Engineer: The target is the universal stress protein Sll1388-like, from Veneridae.

Target sequence: MAEGNAQRKVLIAMDGSKHATGAFEWFVKNMYKDSDTVIMVYCAESGDNLIQFSQLENPSVIPTMIAEHDKEVQKVLQTIDDIAKKHKVEHTVERLHQPAGESIVKAARDHKADIIVCGTRGLGVIRRTIMGSVSDYIVHHSHVPVLVCKLEDVTSE

Starting minibinder: SEKKVLVIFQLTDKDGKTLEKEYESDQDQKDAVQEALARYRRIKKSLKENGLEDIKLKLVMIVDLN

Modelled complex:
Amino acid sequence: MAEGNAQRKVLIAMDGSKHATGAFEWFVKNMYKDSDTVIMVYCAESGDNLIQFSQLENPSVIPTMIAEHDKEVQKVLQTIDDIAKKHKVEHTVERLHQPAGESIVKAARDHKADIIVCGTRGLGVIRRTIMGSVSDYIVHHSHVPVLVCKLEDVTSE
Amino acid sequence: SEKKVLVIFQLTDKDGKTLEKEYESDQDQKDAVQEALARYRRIKKSLKENGLEDIKLKLVMIVDLN
């Protein structure tokens, strides 16, 4: 279609997991076009679930905890960037803040994305897929098409 | 463990009433996704052309990667 489809905007939710990477790779293999703008988003954990208030009352540890969390986030962002570069995909990488589902849907709206791609760990048949809370939120609240890529863990021995 | 694609279209009016069409496609996964997206665009265009922009159109596609 020639009408306004010279550039499609695809938002891909990346959480650093194998199922998110699998979703990206499926998209690249099956749907990606050189005219696409790919926006890869990562919603970092806030770190507050790993922090006890007793640690925050010791001023000497606060700068170290902040720096370690930031280092983890930067490592994930670099990994996402490296994955896209390896596949020669034109892209941007954007860090988002919790809550993840809301932030991803908002990012899709703000960027005027045409589709959201996300991965999920699922059990069972495709009609009764159990999705994670983030994927479930996106499915229910997205204003654009959602492609969910289901990847089961292979470790059930 | 068939590699099917589940496609769900949902129409919601301004009052929250919904109509849902759901199907599984046996096509190659990329063809099924591309067809669903093309259908989404056609329905959205039809809604606009008929003054039914109050109706929200939702599309969810689930592919199995295993």

Analyst: Every structure and binding outcome here is computed, and nothing is measured.

Engineer: What does K58Q do, in the binder's third strand?

Analyst: Predicted affinity is about the same, so K58 stays. Both side chains hydrogen-bond to the backbone of target H140, suggesting that a neutral donor can replace the charged one.

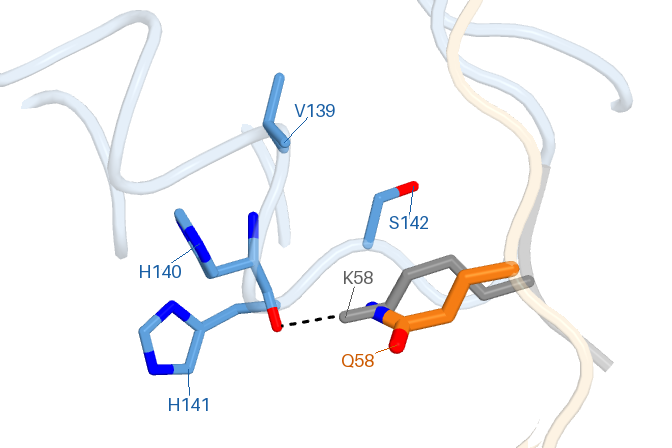
K58Q beside target V139 to S142, with the old side chain gray, the new one orange and target residues blue. Only one of the repeated predictions is pictured each time, with dashes for its possible hydrogen bonds; only those that persist from model to model count as bonds in the text.

Engineer: And Q10R, in the first strand?

Analyst: Computed binding goes down. Neither residue touches the target consistently, so the contacts don't explain why adding this charge hurts.

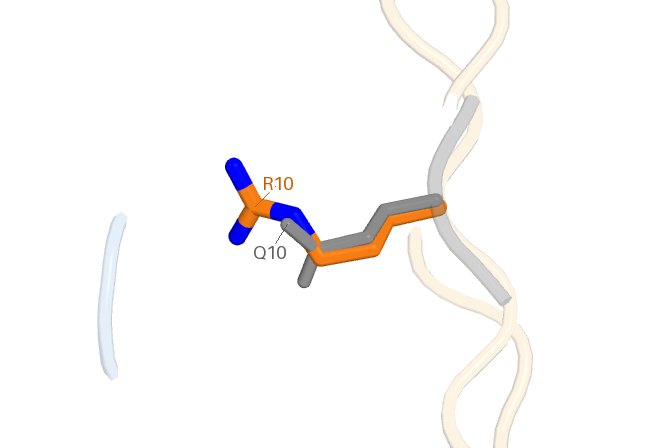
Q10R, with no target residue close enough to draw.

Engineer: What about K30M in the helix, M61W in the third strand and N66S at the tail?

Analyst: The set is predicted to be damaging, with no reliable docking. In the baseline, K30 rests on target N30, and N66 grazes target K150 and E152. M61 lies against target L147 and forms backbone hydrogen bonds with V146 and V148. Tryptophan may crowd that strand pairing, but its effect isn't isolated.

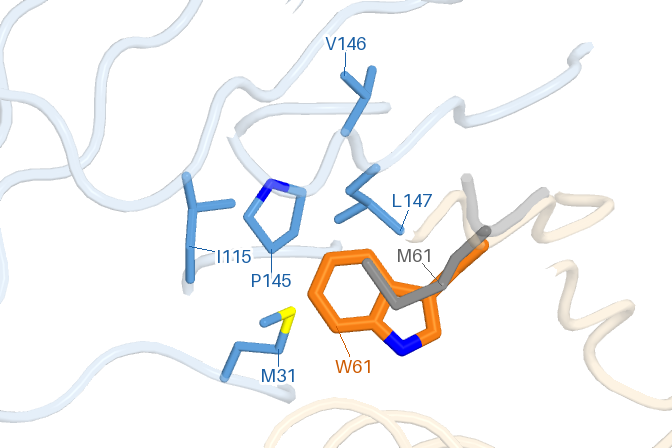
M61W near target M31, I115 and L147.

Engineer: How does E24Q fare, in the second strand?

Analyst: Computed binding holds level, and E24 stays. Its packing and salt bridge with target R127 give way to faint contact with I126 and R127, so that charge pair seems dispensable.

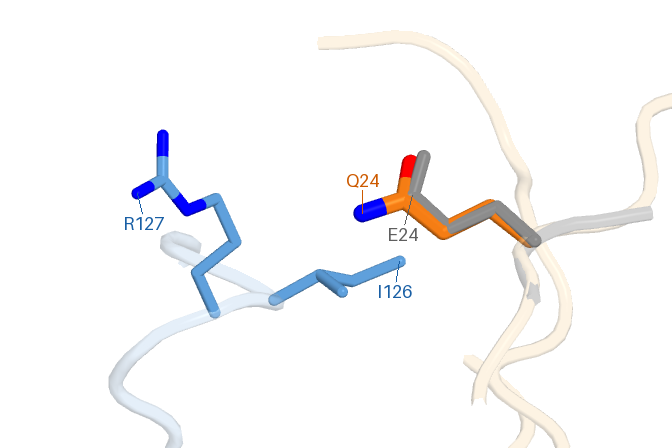
E24Q beside target I126 and R127.

Engineer: Suppose the third strand takes L59F, I62V and V63W.

Analyst: Predicted affinity is far lower, and the binder's placement becomes uncertain. The original residues meet target P145, I126 and the W26/L147/C149 patch, respectively, while L59 and V63 also pair with the target's backbone. The aromatic rings may be too bulky, though no single substitution can be blamed.

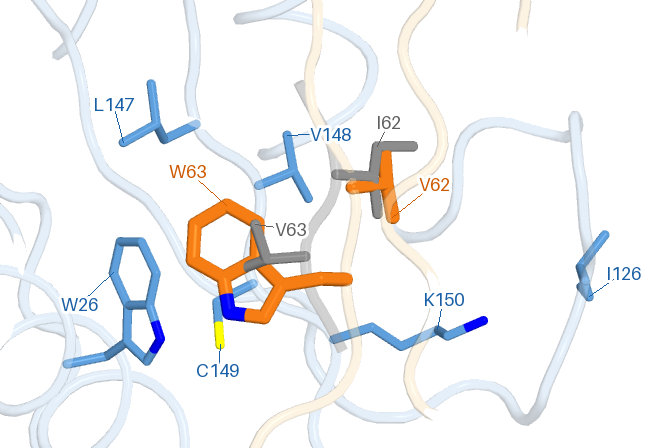
V63W and I62V near target W26, I126 and L147 to K150.

Engineer: What about L65I, in the loop after that strand?

Analyst: It is predicted to be advantageous and becomes the baseline. Isoleucine keeps the packing on target G22, W26, C149 and L151 and the backbone bond to K150, losing only the packing on K150. Branching near the backbone may favor an extended chain here.

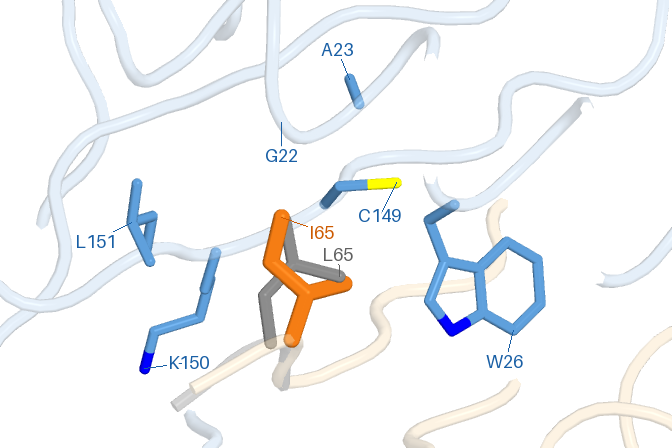
L65I among target G22, W26, C149 and L151.

Engineer: And M61I?

Analyst: It is predicted to be tolerated, without displacing the baseline. The backbone bonds to target V146 and V148 and the contact with L147 persist, so a branched hydrophobic residue apparently serves as well as methionine.

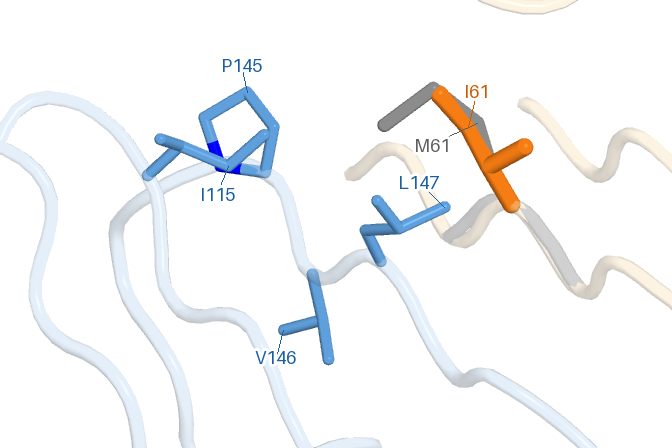
M61I beside target I115 and L147.

Engineer: How about M61V, V63M and D64F, all in the third strand?

Analyst: The combination is inferior by the score. V61 keeps methionine's contacts, while M63 holds target W26 and L147 but loses C149. F64 leans on target R127 and K150, where aspartate only brushed I126 and K150. Binder Q34 gains packing on target M31, and I65 a backbone bond to E152, but binder N66 lets go of target L151 and E152. That rearranged tail may contribute.

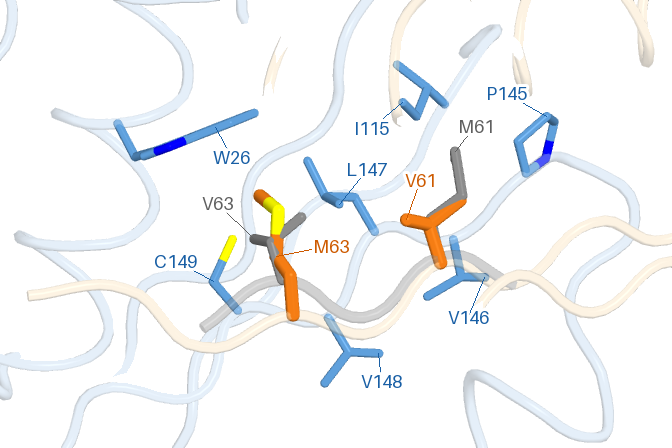
V63M and M61V near target W26, L147 and C149.

Engineer: What happens with E22V in the second strand, plus I62R and V63M?

Analyst: Computed binding goes down sharply, leaving no dependable bound arrangement. E22 has no stable contact in this baseline, but I62 covers target I126 and V148, and V63 fills the patch by target W26. Arginine could be a poor match for those nonpolar neighbors, although the substitutions aren't separated.

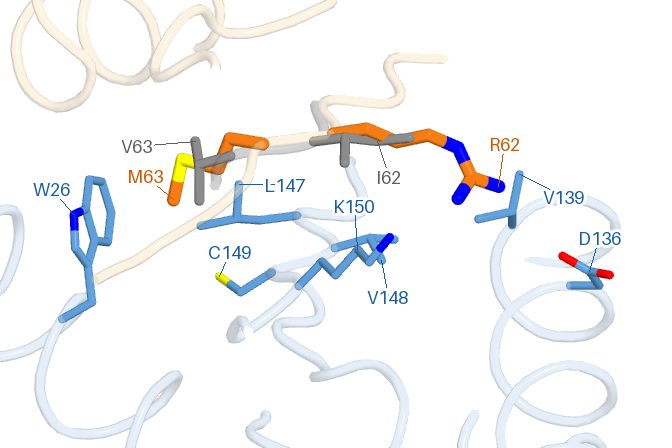
V63M and I62R near target W26, V139 and V148.

Engineer: And L6M in the first strand, with Q29D in the helix and D64G?

Analyst: Predicted affinity is lower. M6 loses leucine's packing on target I126 and R127, while D29 sits closer against target W26 than glutamine does. G64, like aspartate, hardly reaches the target, and binder N66 again releases target L151 and E152. Glycine might loosen the strand's end, but the cause is unresolved.

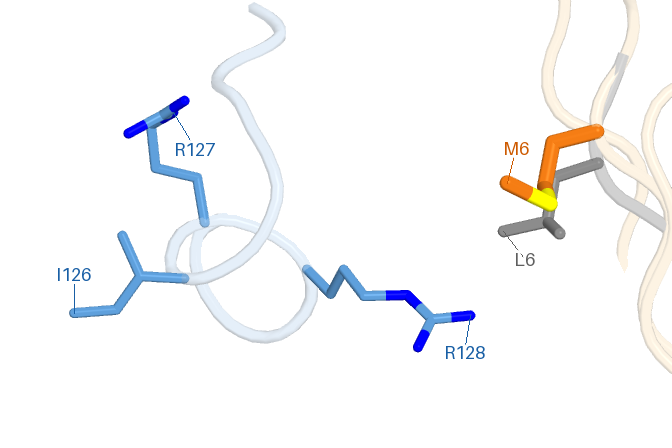
L6M beside target I126, R127 and R128.

Engineer: What does K3L do, in the N-terminal loop?

Analyst: Computed binding goes up substantially, and this is the new baseline. Neither residue makes lasting target contact, and binder I62 and V63 actually lose packing on target V148 and C149, respectively. The contacts leave the gain unexplained.

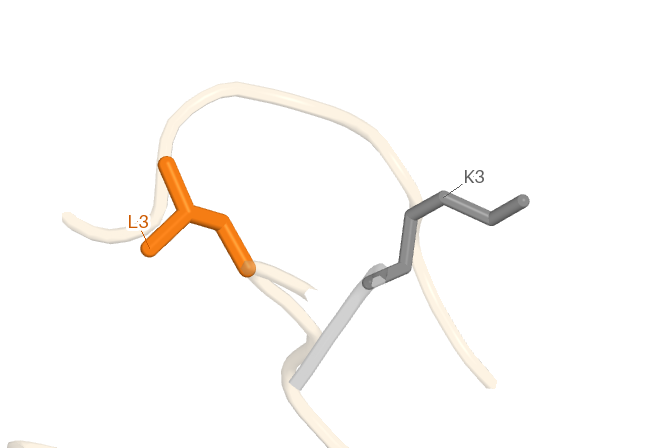
K3L, with no target residue within drawing range.

Engineer: How does Q34K fare, in the helix?

Analyst: It is predicted to be very damaging. Glutamine skims target N30, whereas lysine lies against M31. A charge beside that nonpolar side chain may be costly despite the closer contact.

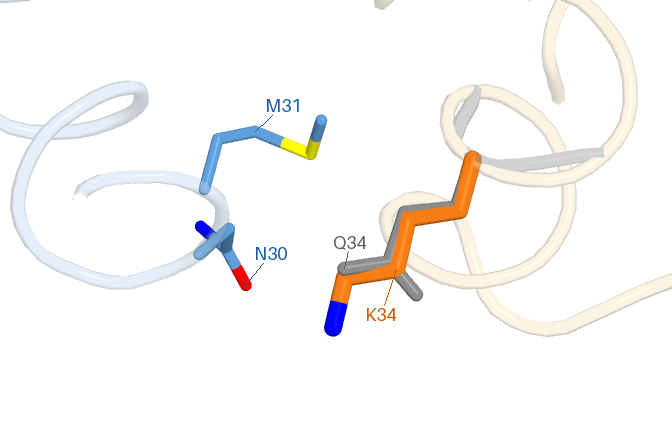
Q34K beside target N30 and M31.

Engineer: And Y40M, farther along the helix?

Analyst: Predicted affinity is much lower. Methionine still reaches target P145, but binder L37 loses target I115, even as binder V63 regains target C149. A flat aromatic ring probably seats against proline better than a flexible chain does.

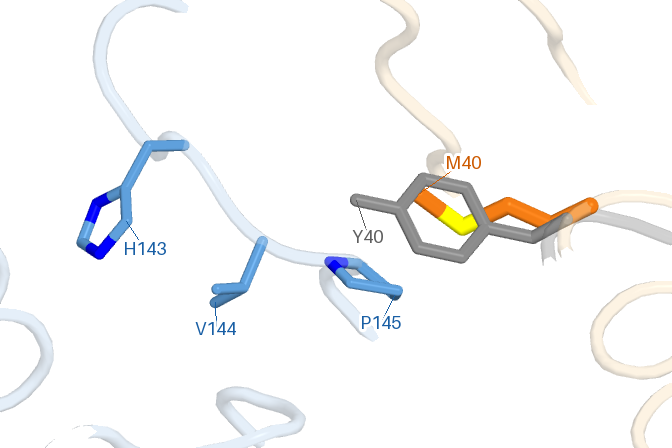
Y40M beside target H143, V144 and P145.

Engineer: What about Q29N, also in the helix?

Analyst: It is far inferior by the score. Glutamine hydrogen-bonds to target W26, which the shorter asparagine scarcely reaches. The loss of reach probably matters, and new packing of binder Q34 on target M31 doesn't compensate.

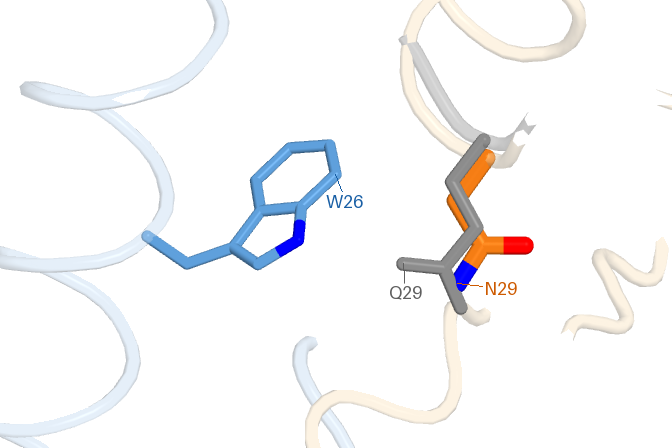
Q29N beside target W26.

Engineer: Staying in the helix, what does L37V do?

Analyst: Computed binding goes down steeply. Leucine spans target I115 and P145, while valine holds neither, though binder V63 recovers target C149. Valine seems too short for this hydrophobic spot, and it is also less suited to helices.

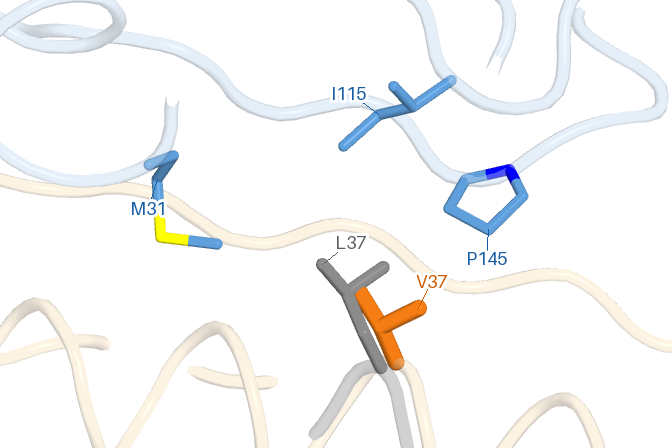
L37V near target M31, I115 and P145.

Engineer: And M61V alone?

Analyst: Predicted affinity is essentially unchanged, so M61 remains. Valine preserves the strand pairing and the contact with target L147. Binder V33, Q34 and I62 add packing on target L147, M31 and V148, respectively, to no net benefit. This points toward V63M or D64F in the earlier trial, though the baseline has since changed.

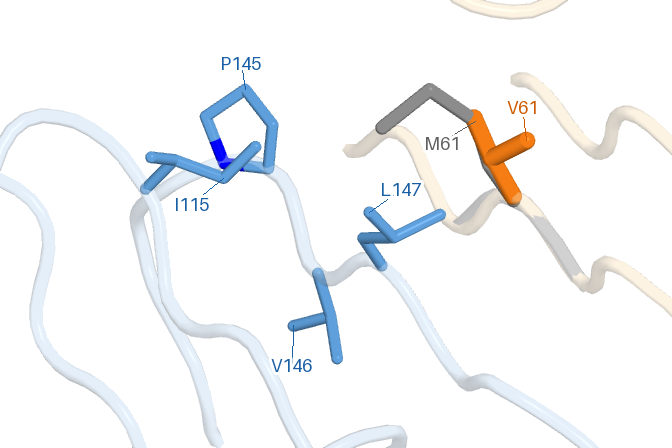
M61V beside target I115 and L147.

Engineer: What about M61Y?

Analyst: Predicted affinity is drastically lower, with no trustworthy pose to replace methionine's strand pairing and packing on target L147. Given the isoleucine, valine and tryptophan trials, this site appears to accept aliphatic side chains but lack room for large rings.

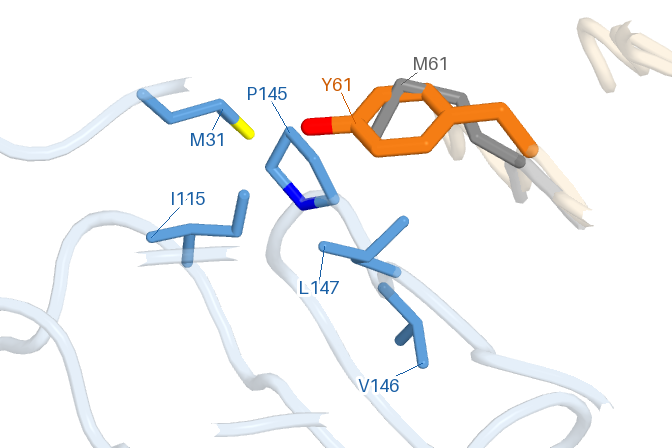
M61Y near target M31, I115 and L147.

Engineer: How do E22N, Y40L and K58V fare together?

Analyst: They are predicted to be severely damaging. N22 lacks the salt bridge to target R127 that E22 makes in this baseline. L40 still touches target P145, but binder L37 loses target I115, as with Y40M. V58 rests on target H143 and cannot replace lysine's hydrogen bonds to the V139 and H140 backbone. Binder I62 and V63 regain target V148 and C149, yet any of those losses could outweigh that.

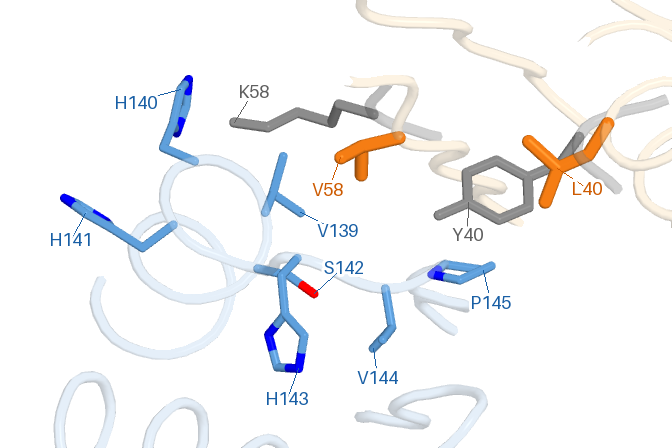
K58V and Y40L near target V139 to P145.

Engineer: And K4P in the N-terminal loop, with L6I and V63I?

Analyst: This set is superior by the score and is carried forward. I63 keeps valine's backbone bonds and packing on target W26 and L147, and adds C149. Binder positions 4, 6 and 62 all leave target I126, and E22 loses its salt bridge, while Q34 gains target M31 and I62 gains target K150. Isoleucine may fill the patch by W26 better, but the credit belongs to the set.

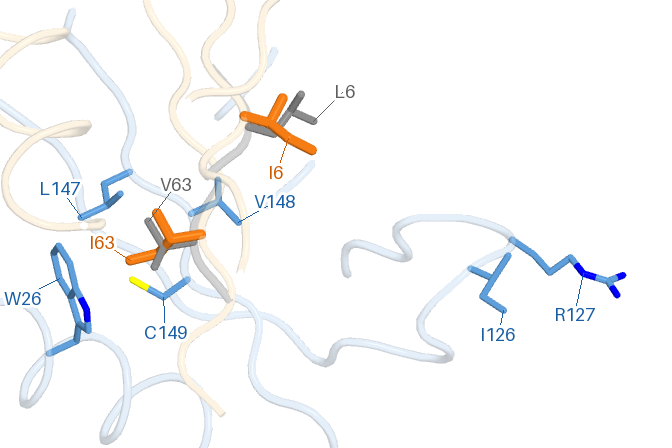
V63I and L6I near target W26, I126, R127 and C149.

Engineer: Which design is best overall?

Analyst: The one carrying K3L, K4P, L6I, V63I and L65I. Its predicted affinity is far higher than the starting design's, and its interface is modelled with confidence.

Final sequence: SELPVIVIFQLTDKDGKTLEKEYESDQDQKDAVQEALARYRRIKKSLKENGLEDIKLKLVMIIDIN

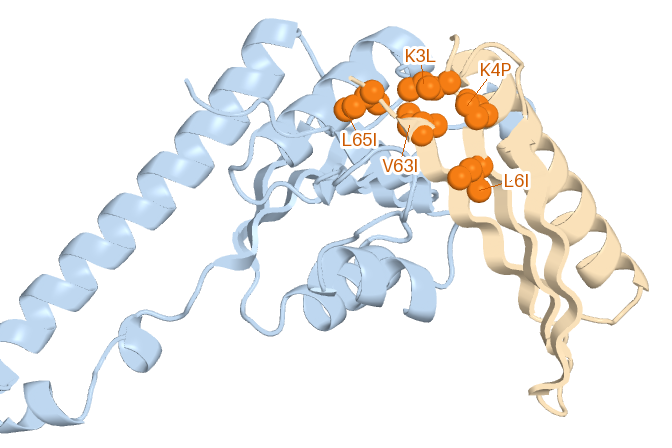
The final complex, with the target pale blue, the binder pale orange and side chains that differ from the start as orange spheres.

Engineer: What does this target want from a binder?

Analyst: The predictions favor a strand that pairs with target V146, V148 and K150 through the backbone of binder positions 59, 61, 63 and 65. Its side chains are best kept aliphatic: leucine at 59, methionine, isoleucine or valine at 61, and isoleucine at 63 and 65, against target W26 and C149. Position 58 suits a hydrogen-bond donor for the backbone of target H140.

In the binder's helix, they favor glutamine at 29 to reach target W26, V33 against W26 and M31, neutral glutamine at 34, leucine at 37 against I115 and P145, and tyrosine at 40 on P145. Away from the interface, leucine at 3 helps for unclear reasons, while contacts with target I126 and R127 appear optional.

The predictions argue against large rings at binder position 61, shorter side chains at 29 or 37, lysine at 34, arginine at 10 and giving up the ring at 40. Large aromatics at 59 or 63, methionine at 63, arginine at 62 and replacements for D64 are also suspect, though they appear only in combinations.